A tryptophan set between two cysteines marked one end of the binding site on the target, thymidine kinase from Actinomycetes (possibly a single domain of it). Its loop followed a target strand with which the starting 87-residue minibinder paired. All structures and binding effects described here were predicted by computation, and none was measured.

Target sequence: MTELSALSAVPSGARDAVLKFYFGPMDCGKSTLALQMNYNHGRQGRRGLVLTKHDRSGGPKVTSRIGLGLEAIEVEDSLDLVRLVTSHDRIDYLICDEACFYTVPQIEQLADLVDEHGVDVYAFGLASDFRSVMFPAAQRLFELADEVCRLQVEVLCWCGRPGQLNARVVGGVMARTGEQVVIGDTDASPVRYQVLCRRHHRSGRLGEGADRSVLTPGGPAGL

Starting binder: SDEFKEAARKFYVEIKKKFPKAAFQLTIFTIERGRHTYLLLILEYPDGADPEEVEEFIKSQFPDHADTIEYYIDGDGNHVFSLRKEN

Structure prediction before any mutation:
Amino acid sequence: MTELSALSAVPSGARDAVLKFYFGPMDCGKSTLALQMNYNHGRQGRRGLVLTKHDRSGGPKVTSRIGLGLEAIEVEDSLDLVRLVTSHDRIDYLICDEACFYTVPQIEQLADLVDEHGVDVYAFGLASDFRSVMFPAAQRLFELADEVCRLQVEVLCWCGRPGQLNARVVGGVMARTGEQVVIGDTDASPVRYQVLCRRHHRSGRLGEGADRSVLTPGGPAGL
Amino acid sequence: SDEFKEAARKFYVEIKKKFPKAAFQLTIFTIERGRHTYLLLILEYPDGADPEEVEEFIKSQFPDHADTIEYYIDGDGNHVFSLRKEN
């Protein structure tokens, strides 16, 4: 049995639903875990919604119809999460990916869904931005979550050493400044993120050849 | 532990040689208090590598863990291959 299967613990939405926050320094494993958890819960007959919030990059988005059976719902700032969930006959759980980008009121709505509607909520996100400043939604998740689970993630730099830092890349050049949250992609230059070791983050060297590809175009600000 | 991470680094070098036009990212993670360490190989969409060939290469490099290999396509269209090792 894998830890991913263990995340699908026995459904208990009747009495004590839970709010769990899974956080890590990188986003390159969190969405994968979220999708795997949703698959495991669905196989156990539980009904859920998968929510996510993109940083407005407009990068490629493919629905997970092959073998997974669920479509993610984009969380816009105006979305009322309680109304969304209660508009369905029965929702046992939510998978909330990129939750660090939700609004603080939306995080409070997640807690309301747990407490008042018996919905298990599994939130995934970064704790801090590229300047090591905590996202407001992440702060609220730390305050409200019943459990907080740290993901210990190691992504390799293009040079093969452990990646330590996110780099925000604008127009092929590493950015040293910018807003904590990027709203939409700019027409001037595409934004992407790349994991680097400390040496290459300091030097701004992004590598060459096949290693320059972007896995999460327009992802969270260079955390 | 360190041996698995070193094997993962060597694997990363070899898979890039095997598929030089493919865009890969290798991630190693553990859920807090977890009994397993996971290796995730992410093949960015669109790419110059056949996922079936990638999976067979992974099996060849990690024969003791071949039974743990899972494959799926994530929300961004990336091909994701995972395997795990007990700590």

At the outset, binder Leu26, Ile28 and Thr30 in strand 1 formed backbone hydrogen bonds with target Leu156, Glu154 and Gln152. Each round applied swaps to the incumbent, the best binder up to that point.

Round 1 made L26M and F29I in strand 1, and the design ranked higher than the start. Met26 kept the leucine's backbone pairing and packing with target Leu156. Phe29 had rested against target Leu33 and Val153, whereas Ile29 met Gly29, Leu151 and Val153. The binder shifted, bringing its Tyr38 onto target Leu33. The smaller, branched isoleucine may have fitted better between the target's helix and strand, although neither swap was tested alone. Both were carried forward.

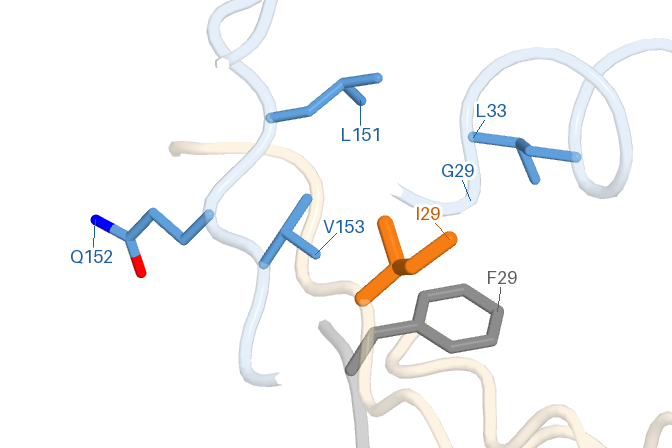
F29I near target Gly29, Leu33, Leu151 and Val153, with the old side chain in gray, the new one in orange and target residues in blue. In every panel, a dashed line is a polar contact in that particular model; the text goes by what most predictions agree on, which may be fewer bonds.

In round 2, Y12W in helix 1 and Y72P in strand 3 underperformed the incumbent in silico. Trp12 retained the tyrosine's contacts with target Leu156 and Trp158 and added a hydrogen bond to the Cys157 backbone. Pro72, however, gave up the packing against target Thr32 and Leu35 and only grazed Tyr39. Proline lacks an amide hydrogen and suits strands poorly, which may have outweighed any gain.

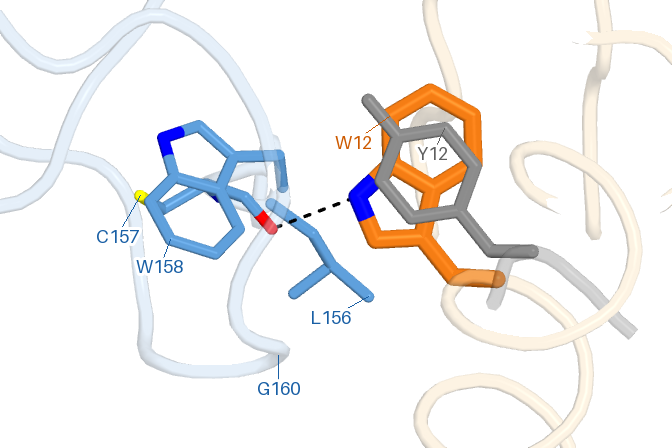
Y12W beside target Leu156, Cys157 and Trp158.

Round 3, R84H in strand 4, was predicted to be neutral and was not retained. The arginine had only brushed target Asn40, and the histidine had no lasting contact, consistent with a peripheral position.

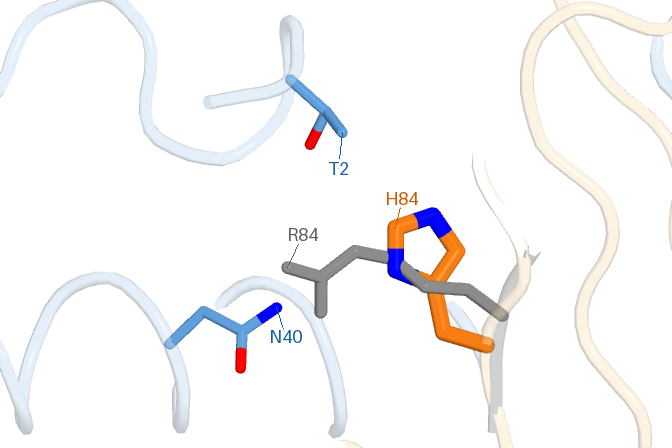
R84H with target Thr2 and Asn40.

The strand 2 swap of round 4, L40F, was predicted to stabilize the complex. Leucine had reached only target Thr32, while phenylalanine covered Thr32, Leu33 and Gln36. The broader ring probably buried more of this helix face. Phe40 became part of the incumbent.

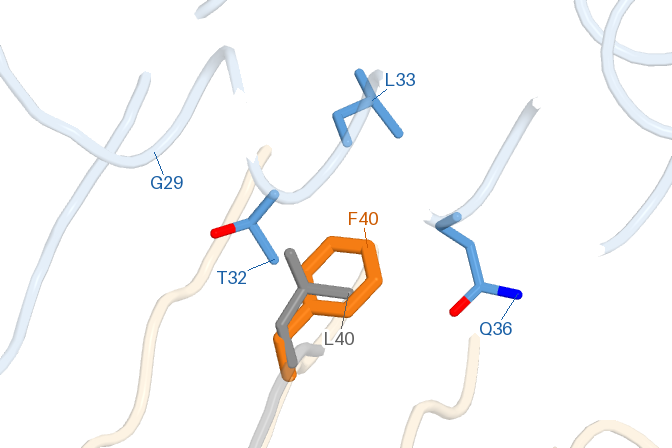
L40F near target Thr32, Leu33 and Gln36.

Round 5 introduced N78K in strand 4 and ranked lower. Neither side chain held a steady contact with the target, so local contacts did not explain the result. The binder moved, however, and its Phe40 lost target Thr32 and Gln36 while its Tyr38 lost target Leu33, suggesting an indirect cost.

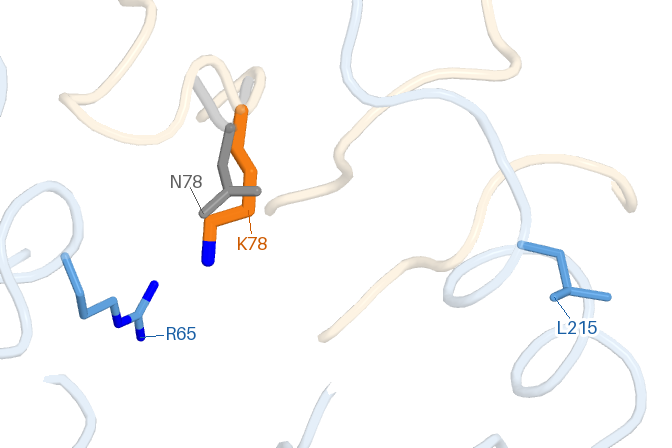
N78K with target Arg65 and Leu215.

Round 6 combined M26I in strand 1 with the loop swaps A23M, G34R and D47V, giving what was expected to be a weaker binder. Ile26 preserved the contacts with target Leu156, and Arg34 gained a salt bridge to target Glu147. Target Arg212, however, lost both its packing with binder Ala23 and its salt bridge with binder Asp47, and Met23 made only glancing contacts. No single swap could be blamed.

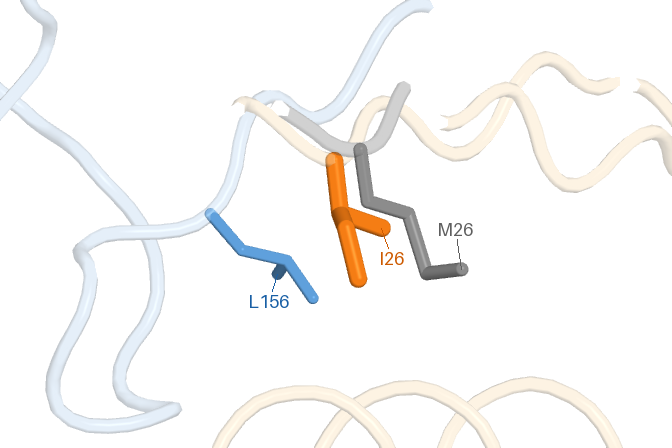
M26I beside target Leu156.

In round 7, Y71E in strand 3 was predicted to be strongly deleterious. The tyrosine had skimmed target Tyr39, and the glutamate found no steady partner. So small a local change hardly explained the outcome, although the binder also shifted, and its Ile31 came away from target Tyr22 and Cys149.

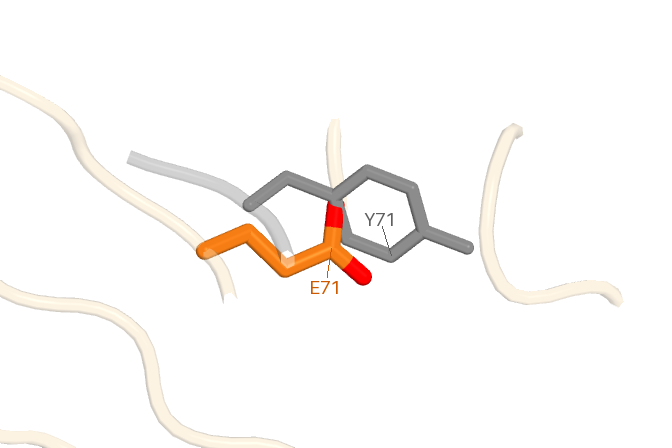
Y71E, with no target residue close enough to be drawn.

Round 8 placed R9W in helix 1 and ranked far below the incumbent. Arg9 had formed a salt bridge with target Glu154 and lain against Leu156 and Pro162. Trp9 instead contacted target Cys159 and Gly160, with a hydrogen bond to the Cys159 backbone. Binder Lys5 took up a salt bridge to target Glu154, but these gains apparently could not replace the arginine's combination of charge and packing.

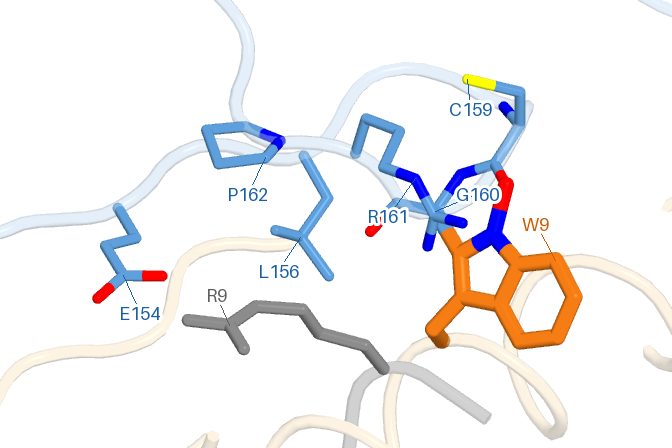
R9W among target Glu154, Leu156, Cys159, Gly160 and Pro162.

The strand 4 pair of round 9, S82K and E86F, was predicted to destabilize the complex greatly. Ser82 had hydrogen-bonded to target Gln36, whereas Lys82 merely leaned against it. Position 86 had no steady contact in either form. The longer lysine may have displaced the binder, whose Ile31 again lost target Tyr22 and Cys149, but the swaps were not separated.

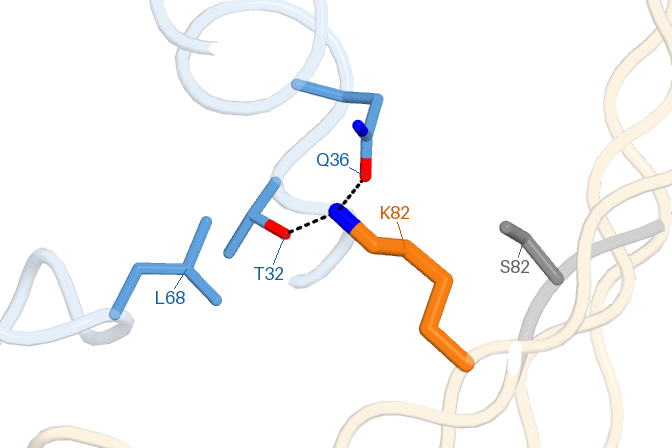
S82K near target Thr32, Gln36 and Leu68.

Round 10, H36S in strand 2, left the ranking essentially unchanged. Neither residue engaged the target consistently, and the incumbent stood.

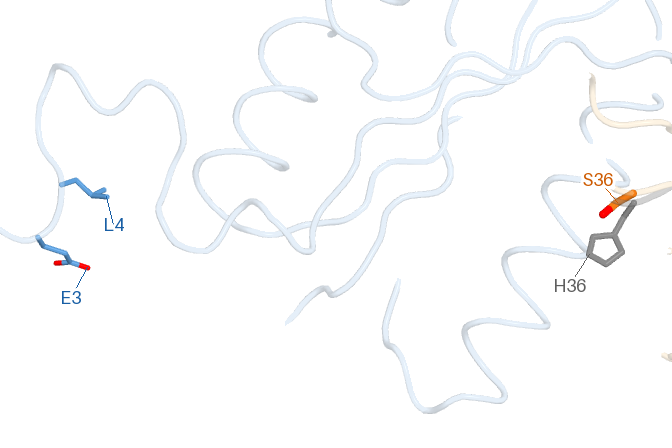
H36S with target Glu3 and Leu4.

Round 11 brought together K16R in helix 1, D47E in a loop, and Y71E and Y72F in strand 3, and it outperformed the incumbent in silico. Arg16 lay against target Trp158 as the lysine had, Glu47 lost the salt bridge to target Arg212, and Glu71 had no steady contact. Without its hydroxyl, the ring at position 72 moved from target Gln36 and Tyr39 to Leu35 and Gln36, plausibly a good setting for a nonpolar group. Target Gln36 also gained packing from binder Tyr38 and exchanged its hydrogen bond with binder Ser82 for one with Glu70. All four swaps were carried forward, with none individually credited. They included Y71E, whose large penalty in round 7 evidently depended on context.

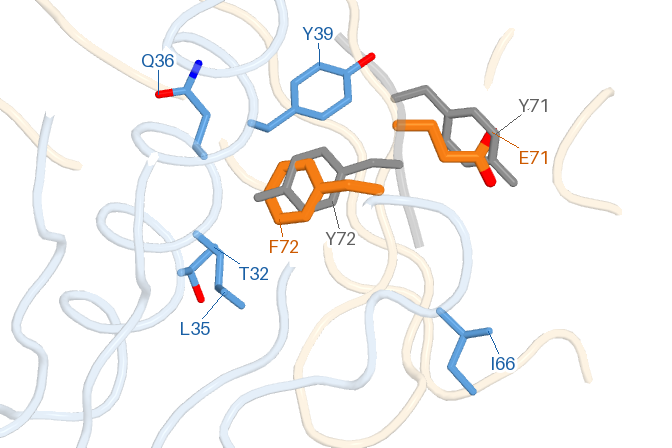
Y72F and Y71E with target Thr32, Leu35, Gln36 and Tyr39.

With R9K in helix 1, the round 12 design was expected to be a much weaker binder. Lysine kept the salt bridge to target Glu154 and the contact with Leu156, so its own contacts did not account for the drop. The binder was repositioned, however, and its Met26, Ile28 and Ile29 lost packing against target Leu156, Glu154 and Leu33, respectively. Together with R9W, this suggested that arginine's reach and shape mattered beyond its charge.

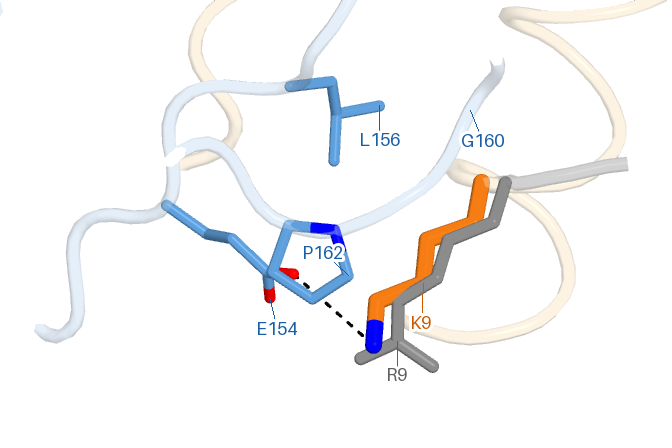
R9K beside target Glu154 and Leu156.

Round 13 paired R16T in helix 1 with D76N in a loop and ranked far lower. Threonine, perhaps too short, only brushed target Trp158, against which the arginine had rested. Asn76 lost the aspartate's faint contact with target Val62. Either swap could have contributed.

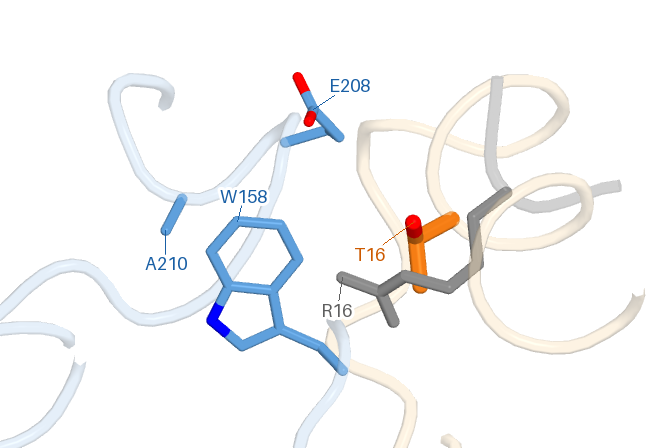
R16T near target Trp158, Glu208 and Ala210.

In round 14, E32H in a loop and F72Q in strand 3 were predicted to be highly deleterious. His32 gained backbone pairing and packing with target Arg150, which the glutamate had scarcely reached. Gln72 hydrogen-bonded to target Gln36 but surrendered the ring's packing against Leu35 and Gln36. As in round 2, losing this aromatic ring was a plausible cause, though not an isolated one.

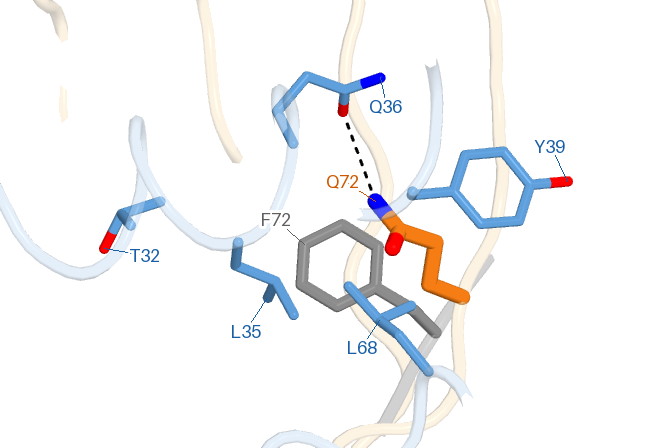
F72Q beside target Leu35, Gln36 and Tyr39.

Round 15 made E32L and G75I in loops, R35W in strand 2 and E70R in strand 3, and it underperformed by a wide margin in silico. Leu32 settled against target Arg150 and Gln152, Trp35 found no steady partner, and position 75 remained marginal. Arg70 kept the contact with target Tyr39 but lost the hydrogen bond to Gln36 and approached target Arg43. Repulsion between the arginines may have been one of several costs.

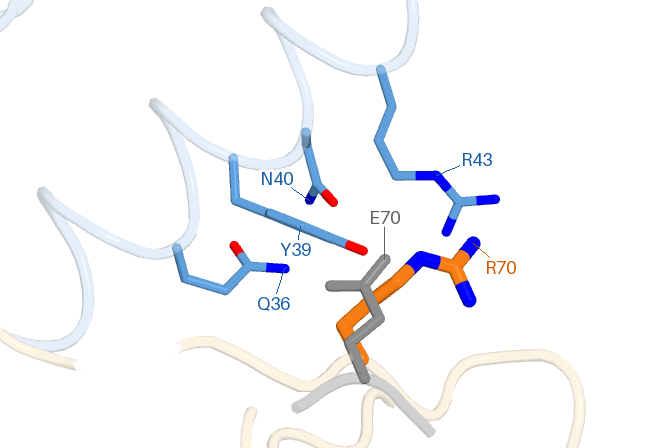
E70R near target Gln36, Tyr39 and Arg43.

The best design overall was that of round 11, which carried K16R, L26M, F29I, L40F, D47E, Y71E and Y72F. It ranked far higher than the start, and its interface was predicted with confidence.

Final binder: SDEFKEAARKFYVEIRKKFPKAAFQMTIITIERGRHTYLFLILEYPEGADPEEVEEFIKSQFPDHADTIEEFIDGDGNHVFSLRKEN

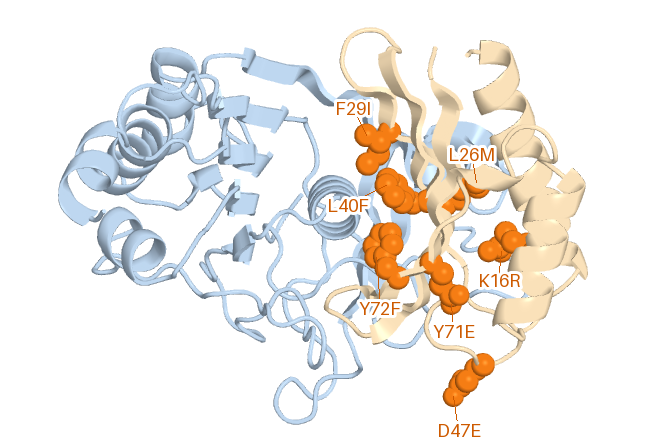
The final complex, with the target in pale blue, the binder in pale orange and side chains that differ from the start as orange spheres.

The predictions favored a binder strand paired through positions 26, 28 and 30 with target Leu156, Glu154 and Gln152, with isoleucines at 29 and 31 covering the hydrophobic surface around target Leu33 and Leu151. Along the target helix from Thr32 to Tyr39, they favored aromatic rings at binder positions 38, 40 and 72 and a hydrogen-bonding glutamate at 70. In helix 1, the preferred binder set Arg9 against target Glu154, and Tyr12 and a long side chain at 16 against target Trp158. They disfavored replacing Arg9, even with lysine, and placing lysine at 78. With less certainty, because other swaps were present, they also disfavored removing the ring at 72, shortening residue 16 and putting positive side chains at 70 or 82.